# Shaping an antibody Fv against a B12-binding domain-containing protein

## The starting design

The target is a bacterial B12-binding domain-containing protein, possibly just one domain of it, and the binder is an antibody Fv. All structures and binding outcomes here are computational predictions, plausible estimates rather than measured results.

Target sequence: MADFGGMQDAFVHCDQDKLVGLVNAALSEDTPAIDILNQGLIAGMDIVGEKMDNGDMFIPEVLMSARAMEAYVKF

Starting design: VH: QVQLQQSGAELVRPGTSVKVSCKASGYTFTDYLIEWIKQRPGQGLEWIGVIDPLFGYTNYNEKFRVKATLTADKSSSTAYMQLSSLTSDDSAVYFCARSGFRYWGQGTLVTVSA VL: DIVMTQAAPSVPVTPGESVSISCRSSKSVEEEDGGNILFWFLQRPGQSPQVLIYRISNRASGVPDRFSGSGSGTAFTLRISRVEAEDVGVYYCMQFVESPITFGSGTRLEIK

Co-folded model of the target and the binder:
């Protein structure tokens, strides 16, 4: 089962290496990418009270950068 | 039942382009990423890149960033890979795979011949 | 890029015996939450690769328990007990620790 709580925590604390590791682990376990996005990454953003649409250049890179993690850290 | 059905074999000339398709069925296409992998005859596997069919975002192996272009069409549940400026080094079998690597297409042979 | 090395290009085996296939990575894989992502695939002649093992030691659905994976750090092993004729093919390791995803060169299992 994917560690969505761990992803949220890694996102909130800007721990890029941990976030990438957890996202890749979830992908390797056949977790739908949409679930990683909604339950891990977007849920983590909701905890900090910000929306990703604040920077349009980050939105086009959201899911790929979440799997490479660079854009999420920079939003 | 999850299936990835790839387009048929291609015989093409050097310097041209080719577009390989990968049609998904048996699941919601935009829920998973699509990976692309190259296998030259008698050689191992090389990862080309990945596409998110929901947003159209891509991440490429640097070796293929200029060579390959990944796209997806949500309405037809089909991912595409275009290879440009073909040379003999591009002759290979190309696979698509759903993220998690549990489901692979059958492969598409591309032969680049003068 | 992480280089995945399978030192043995082929391994002969007598049916019913056990065999081990080795894979080494050029970079140590951290054993943190989600950090150790190593796959084993089998590609039978004329077929697409089939996942056998994910995350070092987990068997994929439908894979017999005579296949097992182990290892840590930079050294990994796929063990096949009681080898059967249908096990013939090329075995690849793959890392998904960091981009780009990379595969080992493959080890061909041959029945004597």
């Amino acid at each position: 089962m994917a560690d969505f709580g761990g992803m949220q925590d890694a996102f909130v604390h800007c721990d890029q290496d941990k976030l990438v590791g957890l996202v890749n682990a979830a992908l390797s376990e056949d977790t739908p990418a949409i679930d990683i996005l909604n339950q891990g990454l977007i849920a983590g953003m909701d905890i900090v009270g910000e929306k990703m649409d604040n920077g349009d250049m980050f939105i086009p890179e959201v899911l790929m950068s979440a799997r490479a993690m660079e854009a999420y850290v920079k939003f | 039942q999850v299936q990835l059905q790839q387009s048929g074999a291609e015989l093409v000339r050097p310097g041209t382009s080719v577009k390989v398709s990968c049609k998904a069925s048996g699941y919601t296409f935009t829920d998973y990423l699509i990976e692309w992998i190259k296998q030259r005859p008698g050689q191992g596997l090389e990862w080309i890149g990945v596409i998110d069919p929901l947003f159209g975002y891509t991440n490429y192996n640097e070796k293929f960033r200029v060579k390959a272009t990944l796209t997806a069409d949500k309405s037809s549940s089909t991912a595409y890979m275009q290879l440009s400026s073909l040379t003999s080094d591009d002759s290979a079998v190309y696979f698509c795979a759903r993220s998690g690597f549990r489901y692979w297409g059958q492969g598409t042979l591309v032969t680049v011949s003068a | 890029d992480i280089v995945m090395t399978q030192a043995a290009p082929s391994v002969p085996v007598t049916p019913g015996e056990s065999v081990s296939i080795s894979c080494r990575s050029s970079k140590s894989v951290e054993e943190e939450d989600g950090g150790n992502i190593l796959f084993w695939f089998l590609q039978r002649p004329g077929q697409s690769p089939q996942v056998l093992i994910y995350r070092i030691s987990n068997r994929a659905s439908g894979v017999p328990d005579r296949f097992s994976g182990s290892g840590s750090g930079t050294a990994f092993t796929l063990r096949i007990s009681r080898v059967e004729a249908e096990d013939v093919g090329v075995y690849y390791c793959m890392q998904f620790v960091e981009s780009p995803i990379t595969f080992g060169s493959g080890t061909r299992l041959e029945i004597k």

Numbering runs sequentially along each chain, and antibody residues are labelled heavy or light.

The Fv straddles a target helix and the following loop. Along the helix, light Ile37 rests on Asn24 and Ala25, light Phe96 on Asn24 and Leu27, and light Phe39 on Ser28. Light Arg55 forms a salt bridge with target Glu29, as heavy Arg98 does with target Asp30. Heavy Asp31 hydrogen-bonds, backbone to backbone, with target Ala33 and Ile34, and heavy Asp52 pairs with target Arg67.

## Step 1: light p.Phe39Ser

Probably, light p.Phe39Ser leaves the binder holding the target about as tightly. The small serine loses the ring's contact with target Ser28, while heavy Asp52 gains a hydrogen bond and packing with target Tyr72, which may compensate. The starting design remains the running best.

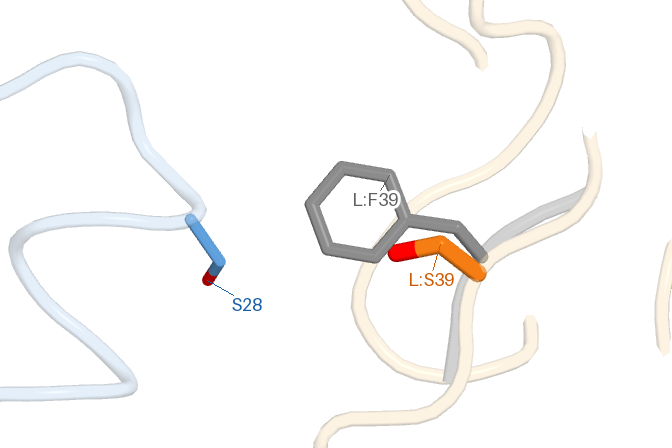
Light p.Phe39Ser beside target Ser28, with the old side chain gray, the new one orange and target residues blue. In every panel, a dashed line is a polar contact in that particular model; only those that persist from model to model count as bonds in the text.

## Step 2: heavy p.Leu33Phe and p.Phe55Ile, light p.Glu32Asp and p.Phe96Leu

After these mutations, the binder is predicted to show a large loss in affinity. Beforehand, heavy Leu33 lies against target Ala33 and Arg67, heavy Phe55 against target Leu37, and light Phe96 against the helix; light Glu32 has no steady partner. Reshaping these hydrophobic contacts may spoil the fit, but the variant cannot be placed reliably and is dropped.

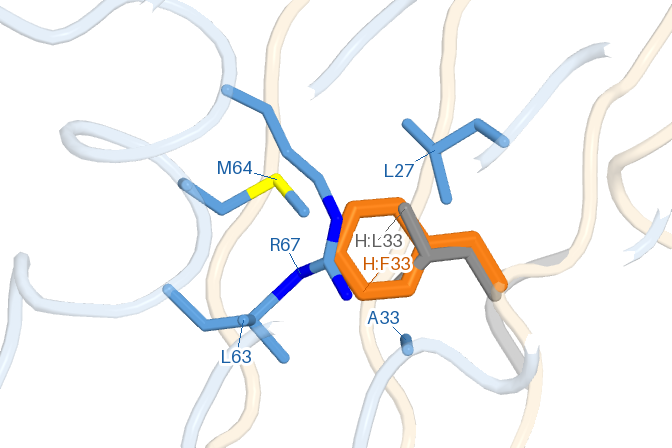
Heavy p.Leu33Phe overlaid on the earlier pose, near target Leu27, Ala33 and Arg67.

## Step 3: heavy p.Asp31Glu, p.Tyr32Met and p.Tyr57Gln, light p.Ile37Phe

Here is what this set is expected to do: it lowers affinity sharply. It lengthens heavy Asp31 beside target Ile34, removes the heavy Tyr32 ring from target Asp30 and Pro32, and enlarges light Ile37 against the helix. Heavy Tyr57 has no lasting contact to lose. The new pose is uncertain, no culprit can be isolated, and the running best stands.

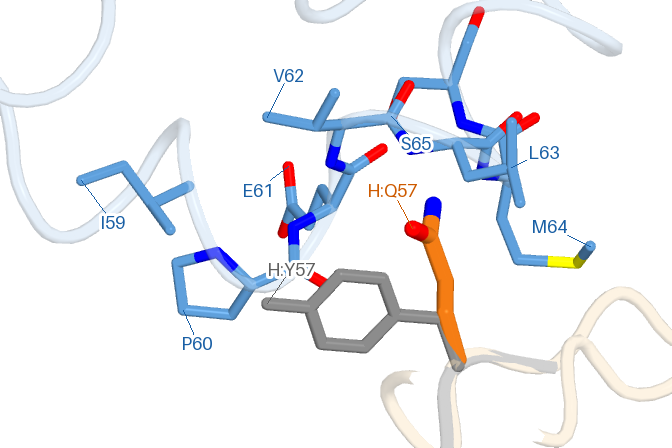
Heavy p.Tyr57Gln overlaid on the earlier pose, near target Ile59 through Ser65.

## Step 4: heavy p.Asn59Trp, p.Arg98His and p.Arg102Asn, light p.Tyr54His

In terms of binding, these mutations presumably make the binder far inferior to the running best, and they are discarded. Both heavy arginines meet target Asp30, Arg102 also hydrogen-bonds to the target Ser28 backbone, and light Tyr54 covers target Glu29; heavy Asn59 is unengaged. No dependable pose emerges, but losing positive charge beside an acidic patch is a plausible cause.

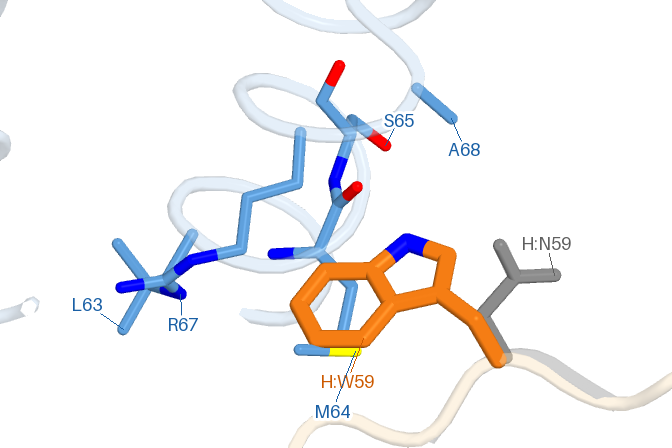
Heavy p.Asn59Trp overlaid on the earlier pose, near target Leu63, Met64 and Arg67.

## Step 5: heavy p.Leu33Phe and p.Arg102Gly, light p.Phe96Leu and p.Ile101Arg

Probably, this combination leaves the binder holding the target less tightly. Glycine cannot reproduce heavy Arg102's reach to target Ser28 and Asp30. Two hydrophobic swaps from step 2 recur, and the uninvolved light Ile101 becomes charged. The placement is too doubtful to apportion blame, and nothing is kept.

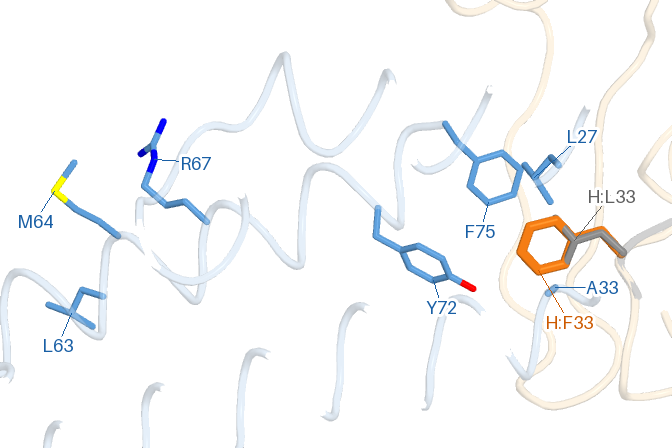
Heavy p.Leu33Phe among target Leu27, Ala33, Arg67, Tyr72 and Phe75.

## Step 6: heavy p.Gly100Leu, light p.Ile37Thr

After this pair, the binder is expected to show a steep loss in affinity. Heavy Gly100 skims target Leu27, Ser28 and Asp30, where leucine may lack room, and threonine offers the helix less hydrophobic surface than light Ile37. With no trustworthy pose, both explanations are conjecture. The pair is rejected.

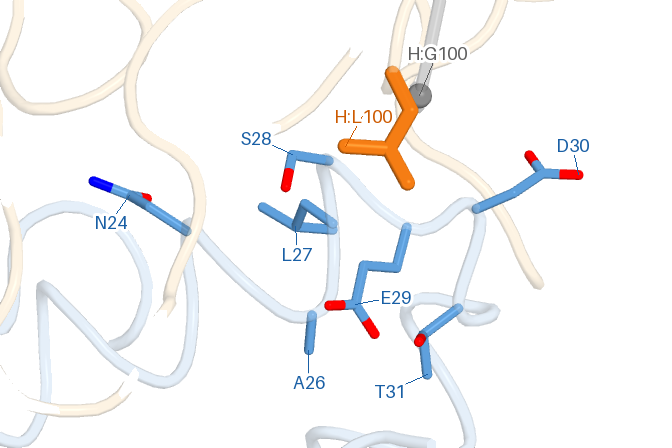
Heavy p.Gly100Leu overlaid on the earlier pose, near target Leu27, Ser28 and Asp30.

## Step 7: heavy p.Leu54Ser, light p.Tyr54Glu

The predicted effect of these mutations is to lower affinity greatly. Heavy Leu54 only grazes target Ile34, whereas light Tyr54 rests on target Glu29, which a glutamate might repel. The model finds no convincing arrangement to test this, and the running best is unchanged.

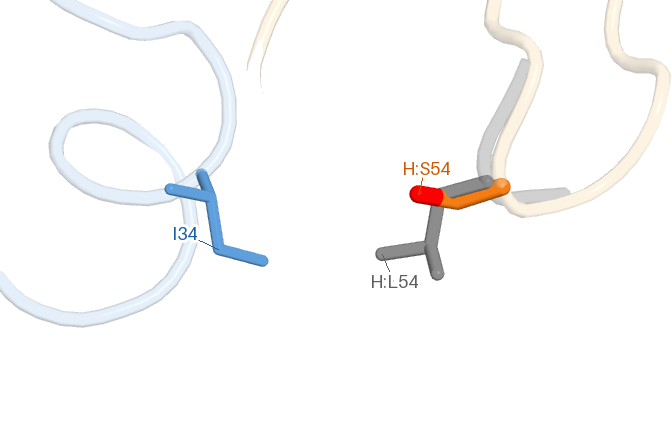
Heavy p.Leu54Ser overlaid on the earlier pose, beside target Ile34.

## Step 8: heavy p.Arg98Tyr

For binding the target, heavy p.Arg98Tyr presumably makes the binder far inferior, and it is set aside. Neutral tyrosine cannot keep the salt bridge with target Asp30, and the pose becomes unreliable. This isolated change, consistent with the histidine in step 4, suggests that the charge pair is an anchor.

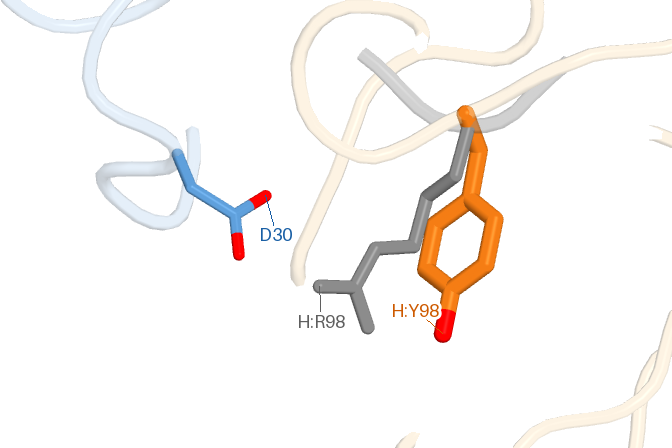
Heavy p.Arg98Tyr overlaid on the earlier pose, beside target Asp30.

## Step 9: heavy p.Glu35Lys, light p.Asp33Asn

Probably, these mutations leave the binder holding the target far more tightly, and the variant becomes the running best. Heavy Glu35 has no steady partner, but lysine lies against the target's last residue, Phe75, and hydrogen-bonds to its backbone. Heavy Trp47 and Val50 also gather against Phe75, and heavy Asp52 meets target Tyr72.

Light Asp33 sits on target Leu22, near the like-charged target Asp3; neutral asparagine merely brushes target Gly21. The new contacts and the relief of repulsion may both contribute.

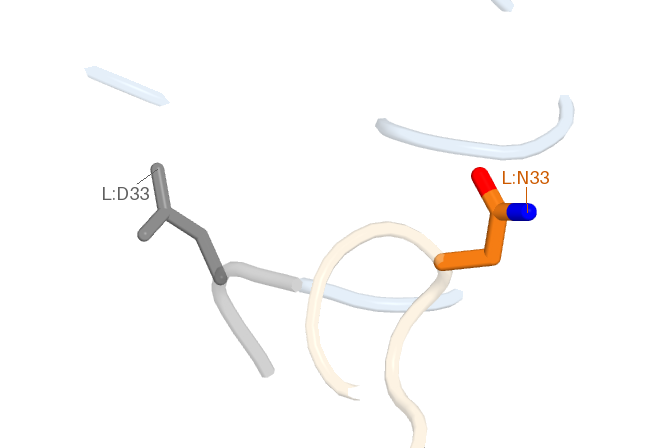
Light p.Asp33Asn, with the old binder overlaid on the new pose and no target residue close enough to draw.

## Step 10: heavy p.Ser99Asn, light p.Phe39His

After this pair, the binder is predicted to show a loss in affinity. Heavy Asn99 turns serine's faint contact into hydrogen bonds with target Asp30 and the backbone of target Leu27 and Thr31. Light His39 stays on target Ser28 and bonds to its backbone. However, heavy Lys35, Asn59 and Arg102 lose their bonds to the target backbone at Phe75, Val73 and Ser28, respectively. The new bonds apparently cost more than they return, and the pair is dropped.

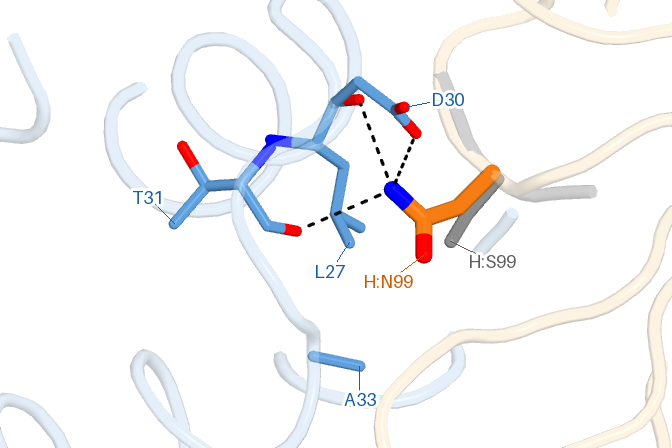
Heavy p.Ser99Asn with target Leu27, Asp30, Thr31 and Ala33.

## Step 11: light p.Ser99Tyr

Here is what light p.Ser99Tyr is computed to do: it lowers affinity sharply. Tyrosine touches target Phe75 as serine does, but heavy Trp47 and light Ile101 lose that residue, and heavy Asn59 loses its bond to target Val73. The ring probably crowds the pocket, so serine stays.

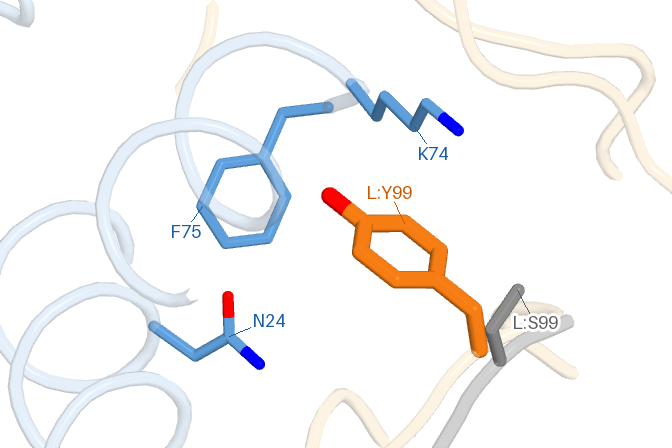
Light p.Ser99Tyr with target Asn24, Lys74 and Phe75.

## Step 12: heavy p.Leu33Asp, light p.Ile101Gly

In binding terms, these mutations presumably make the binder far inferior to the running best. Heavy Leu33 covers target Ala33, and light Ile101 now lines the pocket for target Phe75. A charge at one site and a void at the other would both weaken hydrophobic packing, though the variant's pose is unresolved. Neither is kept.

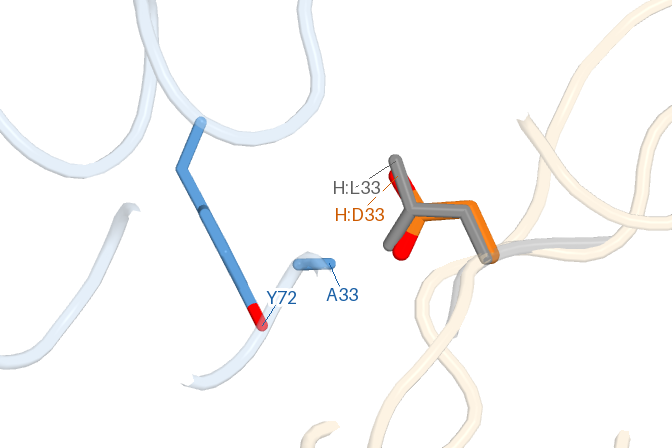
Heavy p.Leu33Asp overlaid on the earlier pose, near target Ala33 and Tyr72.

## Step 13: light p.Glu98Gly

Probably, light p.Glu98Gly leaves the binder holding the target more tightly, and it joins the running best. Both residues only skim target Phe75, while heavy Val50 gains contact with target Val73. The contacts explain little; shedding a negative charge near the target's C-terminus, or loosening the binder's loop, may help.

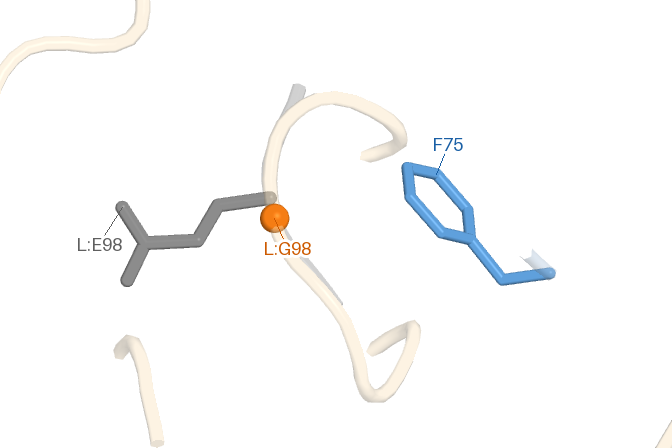
Light p.Glu98Gly beside target Phe75.

## Step 14: heavy p.Tyr32Trp and p.Asn59Ala

After these mutations, the binder is expected to show a large loss in affinity. Tryptophan spreads beyond target Pro32 onto Asp30 and Thr31, but alanine gives up heavy Asn59's hydrogen bonds to the backbone of target Val73 and Lys74. Heavy Trp47 also leaves target Phe75, and heavy Tyr57 leaves target Met69. The grip on the target's tail seems to outweigh the added packing, and the running best stands.

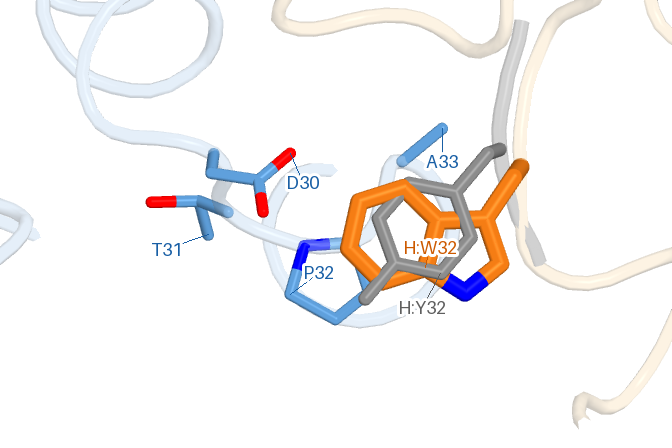
Heavy p.Tyr32Trp with target Asp30, Thr31, Pro32 and Ala33.

## Step 15: heavy p.Asp31Asn and p.Tyr57Phe, light p.Asn33Gly and p.Phe96Leu

The predicted effect of this set is to raise affinity, and all of it is carried forward. Heavy Asn31 keeps the backbone bonds to target Ala33 and Ile34 while shedding a charge. Heavy Phe57 covers target Met69 and Val73 as tyrosine does, without the polar hydroxyl. Light Gly33 eases asparagine's packing on target Asp17 and Lys18 to a glancing touch. Light Leu96 retains target Asn24 and Phe75 but loses Leu27 and a hydrogen bond to Asn24.

These contacts do not account for the gain, and no single mutation earns the credit. Light p.Phe96Leu also features in steps 2 and 5, so a group's result need not describe each member.

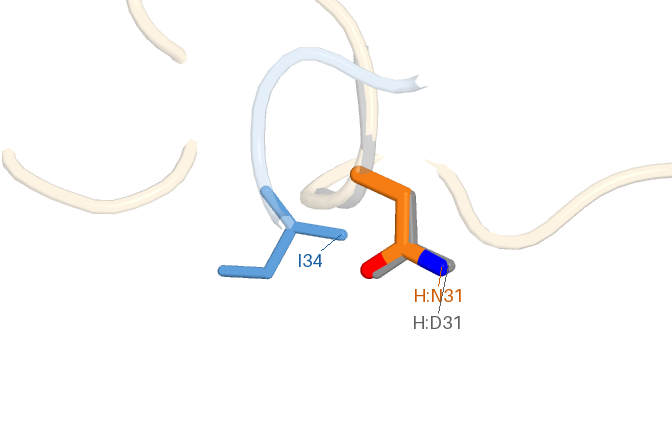
Heavy p.Asp31Asn beside target Ile34.

## Step 16: light p.Ile37Tyr

In terms of binding, light p.Ile37Tyr presumably makes the binder far inferior, and it is rejected. Tyrosine keeps target Asn24 and Ala25 and adds packing and a hydrogen bond at target Gly21. Further contacts appear elsewhere, so the loss has no evident cause. Since variants with phenylalanine or threonine here also fare poorly, isoleucine may best match this surface.

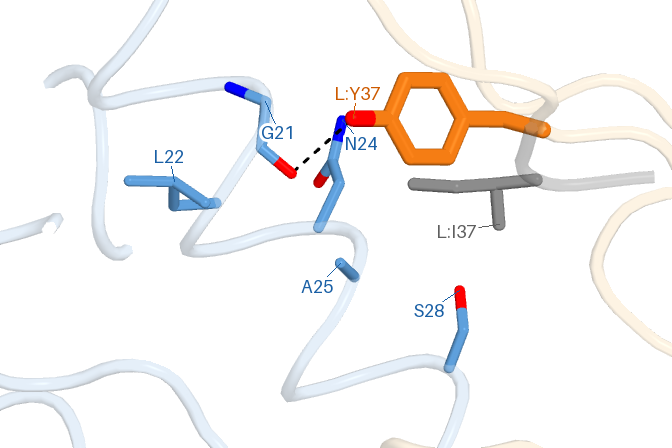
Light p.Ile37Tyr with target Gly21, Leu22, Asn24, Ala25 and Ser28.

## The final design

The best design overall comes from step 15. It carries heavy p.Asp31Asn, p.Glu35Lys and p.Tyr57Phe with light p.Asp33Gly, p.Phe96Leu and p.Glu98Gly. Its interface is modelled confidently, and it is predicted to bind far better than the start.

Final sequence: VH: QVQLQQSGAELVRPGTSVKVSCKASGYTFTNYLIKWIKQRPGQGLEWIGVIDPLFGFTNYNEKFRVKATLTADKSSSTAYMQLSSLTSDDSAVYFCARSGFRYWGQGTLVTVSA VL: DIVMTQAAPSVPVTPGESVSISCRSSKSVEEEGGGNILFWFLQRPGQSPQVLIYRISNRASGVPDRFSGSGSGTAFTLRISRVEAEDVGVYYCMQLVGSPITFGSGTRLEIK

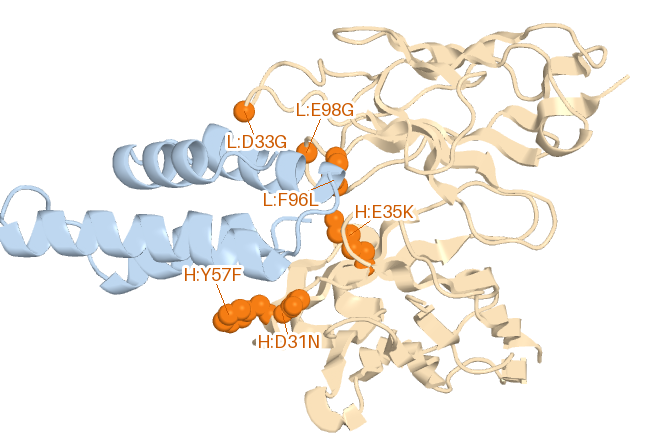
The final complex, with the target pale blue, the binder pale orange and side chains that differ from the start as orange spheres.

## What this target wants

The predictions favor positive charge at the target's acidic patch: heavy Arg98 and Arg102 by Asp30, and light Arg55 by Glu29, which light Tyr54 also covers. They favor a largely hydrophobic pocket for target Phe75, built from heavy Trp47 and Val50 with light Leu96, Ile101 and a small Ser99. Heavy Lys35 and Asn59 supply hydrogen bonds to the backbone of that tail, which may sit differently if the natural chain continues.

Around these anchors, the favored design places light Ile37 on the helix, heavy Leu33 on target Ala33 and Tyr72, and heavy Phe57 on target Met69 and Val73, with heavy Asn31 pairing through its backbone.

The predictions argue against replacing heavy Arg98, putting aromatic rings at light 37 or 99, and adding contacts at the expense of the tail. They also lean away from acidic side chains at heavy 35 and light 33 and 98, although only the last is tested alone.